Substitutions in a nanobody modelled against a Gordonia DUF4406 protein

The starting design was a nanobody (VHH) that lay across a helix of its target, a DUF4406 domain-containing protein from Gordonia, and extended along the target's C-terminal tail. All structures and binding outcomes described here came from prediction, and none was measured. Residues are numbered sequentially along each chain, not by an antibody scheme.

Target: MAAHRIYISGPMTGYPSFNFPAFEQAANMLRAIGYDVVSPHEFGEEGEGKSWADYLREDLIAMLDGCTAVATLTGWEESRGAQLEVHVASALEMRVERLEWWAAQPVFGSAV

Starting design: QVQLQESGGGLVQAGGSLRLSCAASGRIFSNDVMAWFRQTPGKEREFVAAISMGTGMTLYADSVKGRLTISRGNAKNTVSLQMNVLKPDDTAVYYCAAARPGKSRAPRYWGQGTQVTVSS

The two are predicted to dock like this:
């Protein structure tokens, strides 16, 4: 049984549409597998007068408010924000793994 | 409303192959996920494989990686599961499932299931 609430961490700044399609795809796939998911593409919008630090603060709050693990997207290693999220998660001893690793674990769907 | 119908199950000797198909009646959107789960008696359904209907991205359980392949079928609104090098441990009822975008952590639609039995 997958009990994790997984935060999705990956690059947004500098990508077309802030990489929302990649975040949406990952969230949809992990939820279909059976995980509970929190993804930054589902809250906060560019253009609200927010700074990069404002977005990072919101993302960190969402990750720390009940997520137990992190799934990383391709390119997170080159993203300053994702690197910080992973650093914080690692310091808090949360499991941090790439998206494909989470799918590979024994995951049981709901009973019919 | 989506209805799912599995086919292709049966009895096969260990090391053999089967191809399962799942046909969806109703509307499948490009951001929908279709998946296969399997269940043995006394256990919960286990995730096997998933595919994004729009991008074709696939994810697999470790227990099947390299042996089973999910793909979009050639027929409209179908997915398939190619099962190679089958082991007795692969014996289960295989369920096709479909999930809509949203915060639900489970597929919304399920098929009736098709039995796969692998004899040694």
């Amino acid at each position: 049984m997958a009990a994790h609430r997984i935060y999705i961490s990956g690059p947004m700044t500098g990508y077309p549409s802030f990489n929302f399609p990649a975040f949406e795809q990952a969230a949809n796939m992990l939820r279909a597998i059976g995980y509970d998911v929190v993804s930054p593409h589902e809250f906060g919008e560019e253009g609200e007068g927010k700074s990069w630090a404002d977005y990072l603060r919101e993302d960190l709050i969402a990750m720390l408010d009940g997520c137990t693990a992190v799934a990383t997207l391709t390119g997170w290693e080159e993203s300053r924000g994702a690197q910080l999220e992973v650093h914080v998660a690692s310091a808090l001893e949360m499991r941090v793994e790439r998206l494909e690793w989470w799918a590979a674990q024994p995951v049981f769907g709901s009973a019919v | 409303q989506v209805q799912l119908q599995e086919s292709g199950g049966g009895l096969v000797q260990a090391g053999g192959s089967l191809r399962l198909s799942c046909a969806a009646s109703g509307r499948i959107f490009s951001n929908d996920v279709m998946a296969w789960f399997r269940q043995t008696p006394g256990k919960e359904r286990e995730f096997v494989a998933a595919i994004s209907m729009g991008t074709g991205m696939t994810l697999y359980a470790d227990s099947v990686k390299g042996r089973l392949t999910i793909s979009r079928g050639n027929a409209k609104n179908t997915v398939s599961l190619q099962m190679n090098v089958l082991k007795p441990d692969d014996t289960a009822v295989y369920y096709c499932a479909a999930a809509r975008p949203g915060k639900s952590r489970a597929p919304r639609y399920w098929g009736q299931g098709t039995q796969v039995t692998v004899s040694s």

The binder's Val33, Phe37, Phe47, Leu59 and Ala99 covered a nonpolar patch formed by Met29, Ala32 and Ile33 of the target helix. CDR2 reached the target's Gln25, while CDR3 met its Arg31, Gly34 and Asp36. The binder's framework residues Arg45, Phe47 and Asp62 made backbone hydrogen bonds with the target's Gly109, Val107 and Ala104, respectively. Each round altered the baseline, the best design up to that point, and was judged against it.

Round 1 tested T55S in CDR2, where the threonine lay against the target's Gln25 and hydrogen-bonded to it. The predicted association deteriorated sharply, and no reliable binding arrangement emerged. Serine keeps the hydroxyl but lacks the methyl group, which may have supplied packing or held the hydroxyl in position.

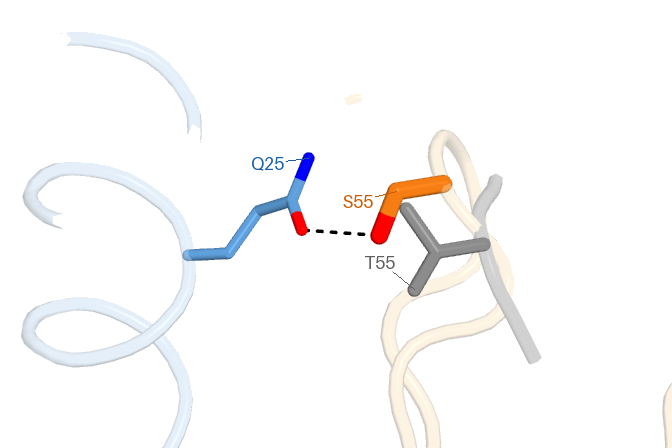
T55S near the target's Gln25, with the old side chain in gray, the new one in orange and the target in blue. The close-ups each come from a single predicted structure, whose polar contacts are dashed; the text goes by what most predictions agree on, which may be fewer bonds.

Round 2 made N31Y in CDR1, replacing an asparagine linked to the target's Asn28 by a backbone hydrogen bond. This greatly lowered predicted affinity and left the binder's placement uncertain. A backbone bond can in principle survive a substitution, so the likelier problem was fitting a large ring beside the helix.

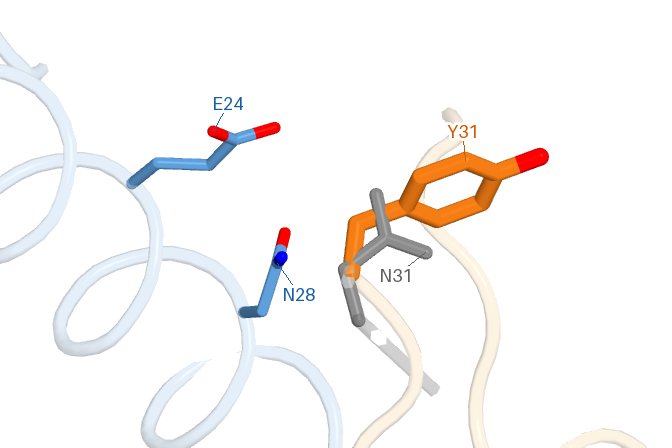
N31Y with the target's Glu24 and Asn28.

Round 3 introduced R108H in CDR3, where the arginine had no consistent contact with the target. Here the substitution raised predicted binding, and it was carried forward. The histidine made no lasting contact either, but the binder's Met57, Pro101 and Arg105 now rested against the target's Met29, Asn28 and Gly34, respectively. The effect appeared indirect: removing a long, charged side chain may have let the loop settle differently.

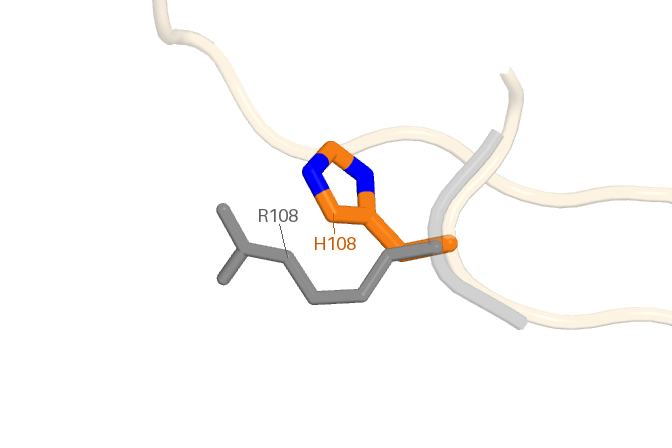
R108H, with no target residue near enough to be drawn.

Round 4 tested L59F, at a CDR2 leucine that touched the target's Met29, Glu100 and Ala103. With L59F, the binder was expected to bind much less tightly, and it could not be placed with confidence. The leucine bridged two target helices, and the space between them probably could not take a broader, rigid ring.

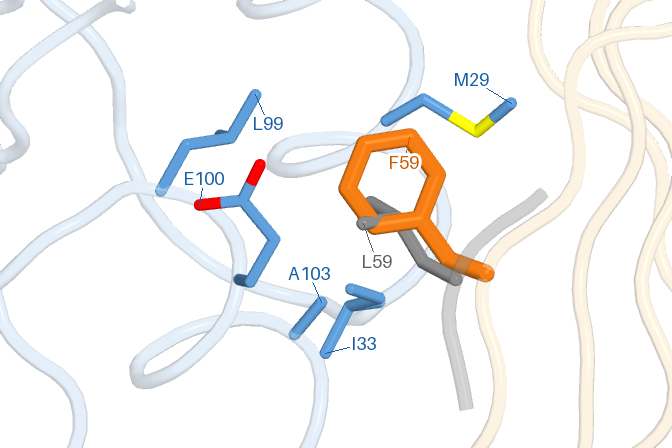
L59F among the target's Met29, Ile33, Leu99, Glu100 and Ala103.

In round 5, G102Y replaced a CDR3 glycine whose backbone hydrogen-bonded to the target's Arg31. For predicted binding, it was strongly detrimental, yielding no dependable complex. Glycine allows backbone angles that other residues resist, and the loop may have relied on that freedom.

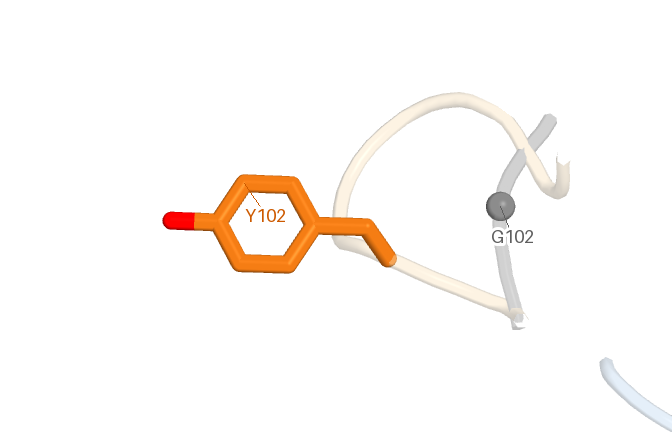
G102Y, with no target residue within drawing range.

Round 6 made S52D in CDR2, where the serine lay against the target's Gln25. The modelled association deteriorated markedly, with no trustworthy docking arrangement. A carboxylate is costly to strip of water, and the nearby Gln25 and Met29 of the target offered no positive charge in return.

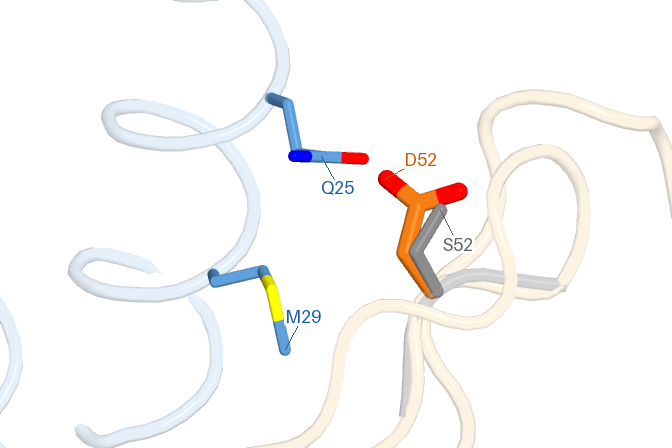
S52D with the target's Gln25 and Met29, the variant overlaid on the earlier design's pose.

Round 7 introduced V33G, at a CDR1 valine that sat on the target's Asn28, Met29 and Ala32. Computed affinity fell steeply, and the binder found no well-defined position. Removing the side chain presumably left a cavity over the helix and may also have loosened the binder's backbone.

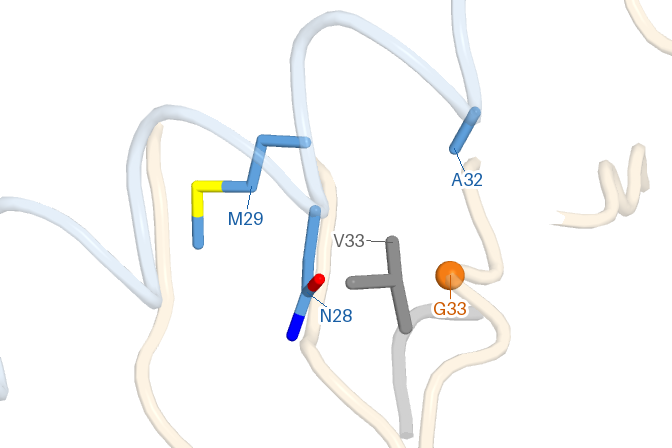
V33G with the target's Asn28, Met29 and Ala32.

Round 8 tested S52R, again replacing the serine beside the target's Gln25. Here the substitution lowered predicted binding substantially, and no convincing complex formed. Since both charges had now fared badly, the site seemed poorly suited to burying a charged group of either sign.

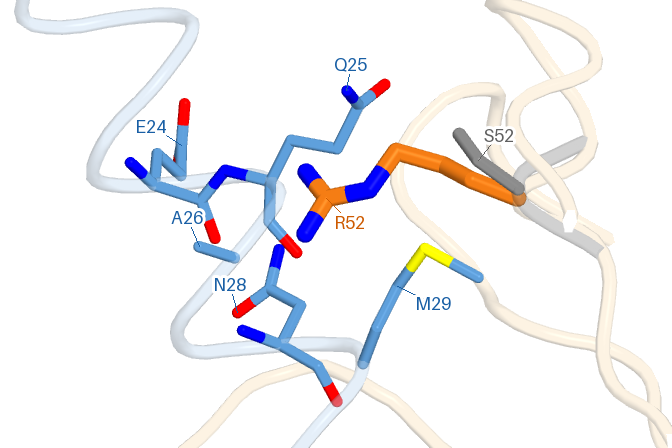
S52R with the target's Glu24, Gln25, Ala26, Asn28 and Met29, the variant overlaid on the earlier design's pose.

In round 9, S104R replaced a CDR3 serine that only grazed the target's Arg31. The binder was expected to bind more tightly, and this variant became the baseline. The arginine formed a salt bridge with the target's Asp36 and lay along its Arg5, Asp36 and Val38. It also made backbone hydrogen bonds with the target's Arg31 and Val37. The binder's Ala106 came to rest on the target's Arg31, and His108 on the target's Ala32, where it also bonded to the backbone. Some packing by the binder's Met57, Lys103 and Arg105 was lost. Anchoring CDR3 to the target's strands apparently outweighed these losses and the nearby positive charge of the target's Arg5.

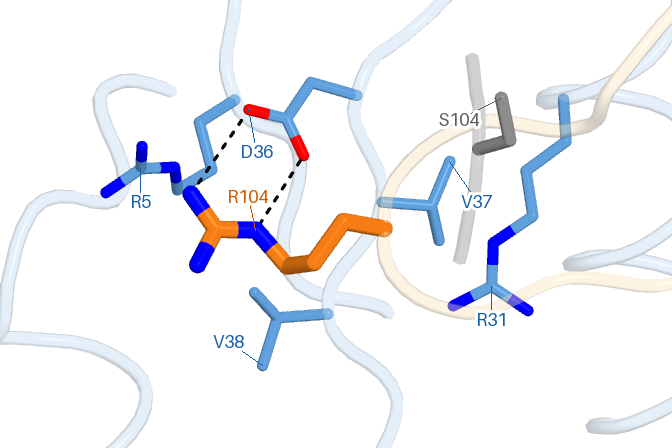
S104R with the target's Arg5, Arg31, Asp36, Val37 and Val38, the old binder overlaid on the new pose.

Round 10 made I51N, at a CDR2 isoleucine that brushed the target's Met29. For predicted binding, it was highly detrimental, leaving the complex poorly defined. So faint a contact hardly explained this. The side chain at this position usually points into the nanobody core, where a polar amide could unsettle CDR2.

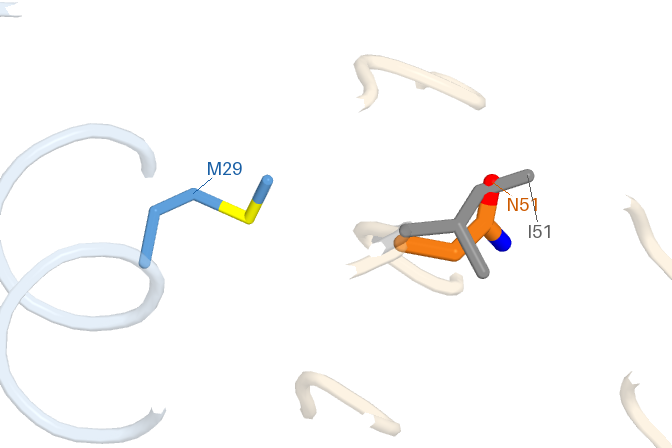
I51N with the target's Met29.

Round 11 tested G102Q, at the glycine bonded through its backbone to the target's Arg31. The predicted association deteriorated. Glutamine kept that bond, but the binder's Phe37, Arg105 and His108 lost, respectively, packing on the target's Ile33, a hydrogen bond to its Gly34 and packing on its Ala32. Together with the tyrosine result, this suggested that a side chain here disturbed the shape of CDR3.

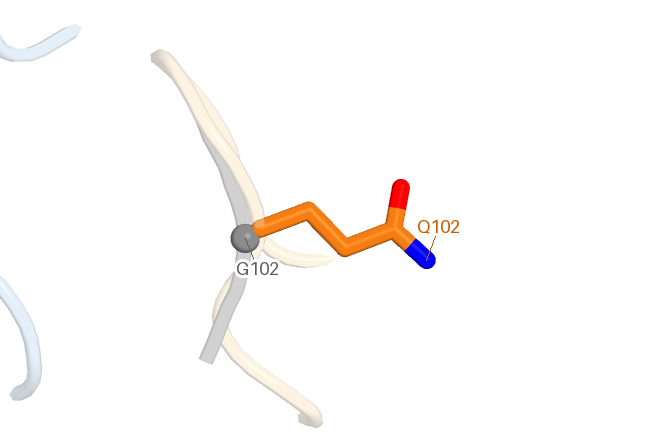
G102Q, with no target residue close enough to appear.

Round 12 introduced A106Y in CDR3, where the alanine rested on the target's Arg31. It lowered predicted affinity severely. The tyrosine still touched that arginine, but the binder's Arg104 lost its backbone pairing with the target's Val37 and its packing on Arg5. The binder's Arg105 also lost its bond to the target's Gly34. The ring probably pushed the neighboring loop residues out of place.

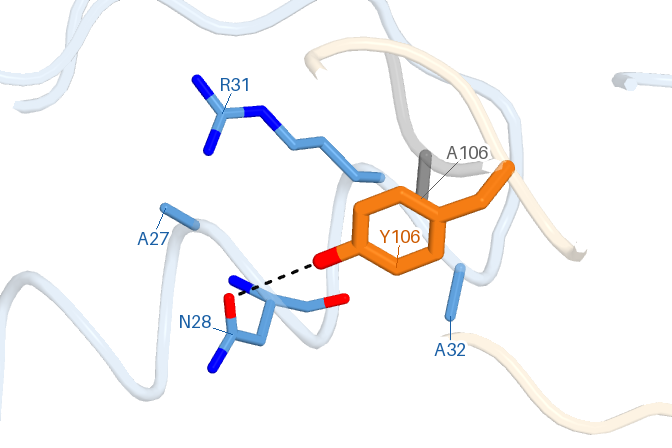
A106Y with the target's Ala27, Asn28, Arg31 and Ala32.

In round 13, A106D replaced the same alanine on the target's Arg31. Here computed binding dropped sharply. Despite its complementary charge, the aspartate made only glancing contact with the target's Arg31, Gly34, Ser110 and Ala111. The binder's Glu44 gained a bond to the backbone of the target's Gly109, but its Asn31 lost the bond to the target's Asn28, and its Arg104 drew away from the target's Arg5. Both substitutions pointed to a site best filled by a small, nonpolar residue.

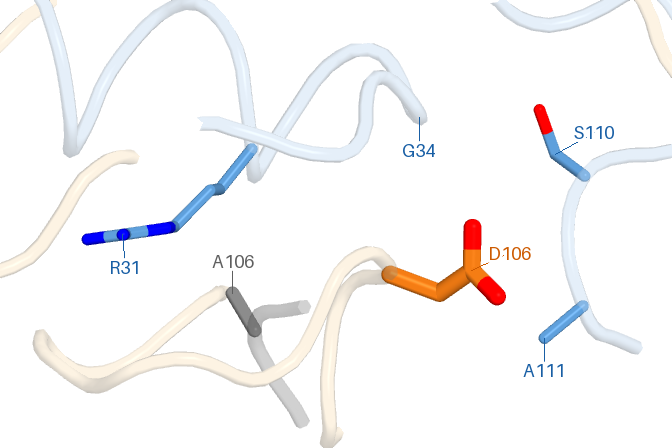
A106D with the target's Arg31, Gly34, Ser110 and Ala111, the old binder overlaid on the new pose.

Round 14 made L59S, at the leucine touching the target's Met29, Glu100 and Ala103. The binder was expected to bind less tightly. The serine hydrogen-bonded to the backbone of the target's Ala103, and the binder shifted. Its Phe47 met the target's Pro106, and its Met57 moved from the target's Gln25 to Met29 and Leu99. The binder's Thr55 lost its bond to the target's Gln25, and Phe37 left the target's Ile33. Leucine thus seemed to fill a space for which serine was too small and phenylalanine too bulky.

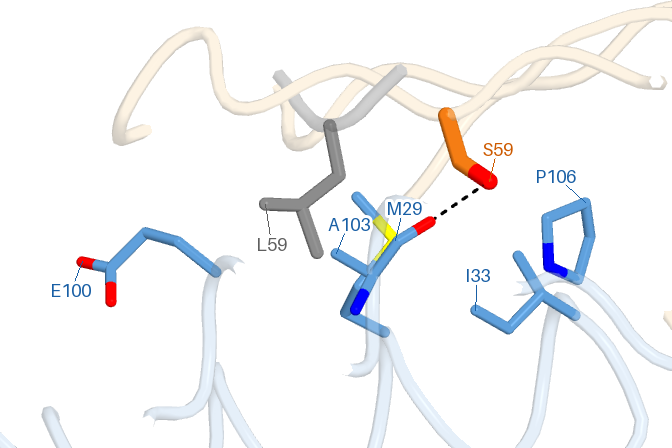
L59S among the target's Met29, Ile33, Glu100, Ala103 and Pro106.

Round 15 tested M57L in CDR2, where the methionine lay on the target's Gln25. For modelled binding, it was very detrimental, and no reliable placement resulted. The contacts did not explain so large an effect, although branched leucine may have fitted less well than flexible methionine.

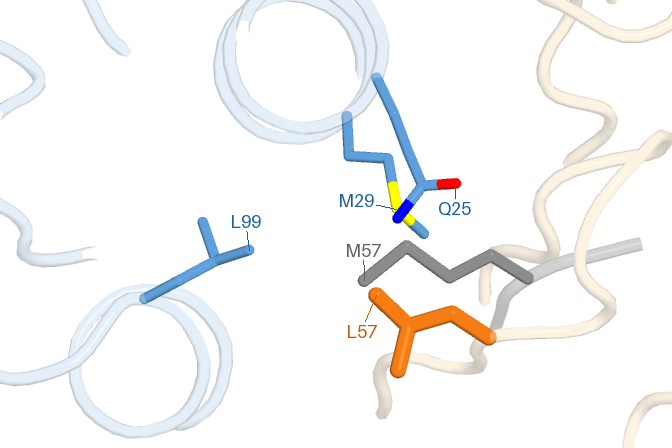
M57L with the target's Gln25, Met29 and Leu99.

Round 16 introduced S52Y, at a serine that in the current baseline only skimmed the target's Met29. The predicted association improved, and the substitution was kept. The tyrosine spread over the target's Gln25, Asn28 and Met29. The binder's Trp110 gained contact with the target's Val112, while Thr55 gave up its packing on the target's Gln25 but kept the hydrogen bond. An uncharged ring probably covered this amide and methionine surface without the burial cost of aspartate or arginine, though those had been tested on an earlier baseline.

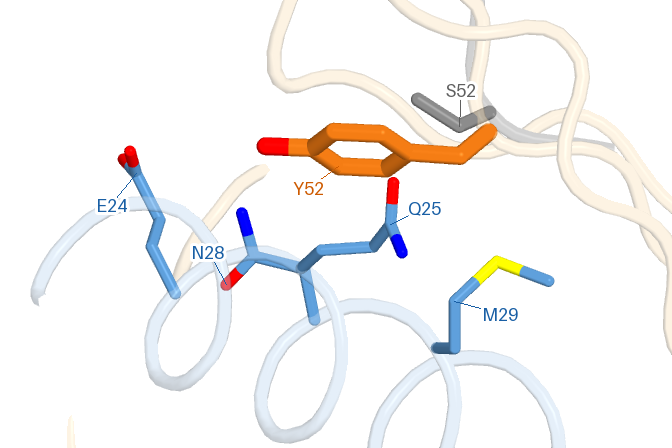
S52Y with the target's Glu24, Gln25, Asn28 and Met29.

Round 17 made I51M, at the isoleucine that lightly touched the target's Met29. Predicted affinity was about unchanged, and the baseline was retained. The methionine's contact was equally faint, although the binder's Ala50 now lay against the target's Met29. Tolerance of methionine but not asparagine fitted a mainly structural need for a hydrophobic residue.

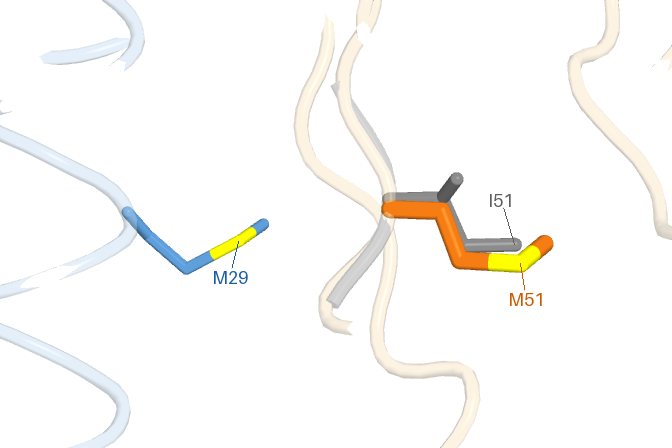
I51M with the target's Met29.

The best design overall was S52Y + S104R + R108H. It was predicted to bind far better than the starting design, with a confidently modelled interface.

Final design: QVQLQESGGGLVQAGGSLRLSCAASGRIFSNDVMAWFRQTPGKEREFVAAIYMGTGMTLYADSVKGRLTISRGNAKNTVSLQMNVLKPDDTAVYYCAAARPGKRRAPHYWGQGTQVTVSS

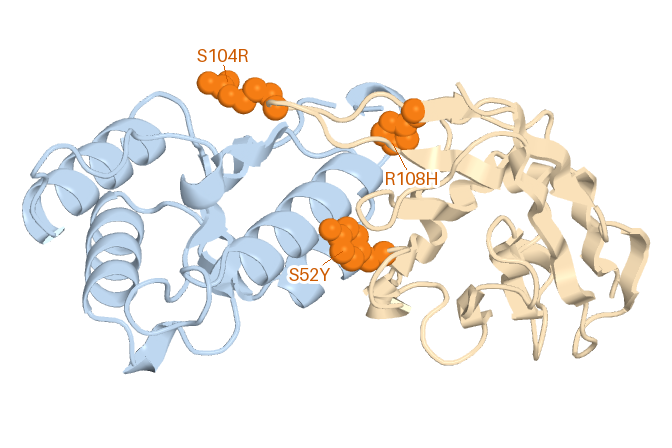
The final complex, with the target in pale blue, the binder in pale orange and side chains that differ from the start as orange spheres.

Taken together, the predictions favored close, uncharged coverage of the target helix from Gln25 to Ile33. On the binder, this meant valine at 33, an aromatic tyrosine at 52, threonine at 55, methionine at 57 and a medium-sized aliphatic leucine at 59, with a hydrophobic residue at 51 in support. The binder's Phe37 and Phe47 covered the target's Ile33, and its framework paired with the backbone of the target's tail, though these positions were never varied.

In CDR3, the predictions favored glycine at 102, alanine at 106 and histidine over arginine at 108. They also favored arginine at 104, which in the final model lay against the target's Asp36 and paired with the backbone of its Val37, although the earlier salt bridge was no longer evident. They disfavored charge at binder positions 52 and 106, large rings at 31, 59, 102 and 106, and smaller or more polar replacements at 33, 51 and 59. Even conservative changes at 55 and 57 were costly in the models.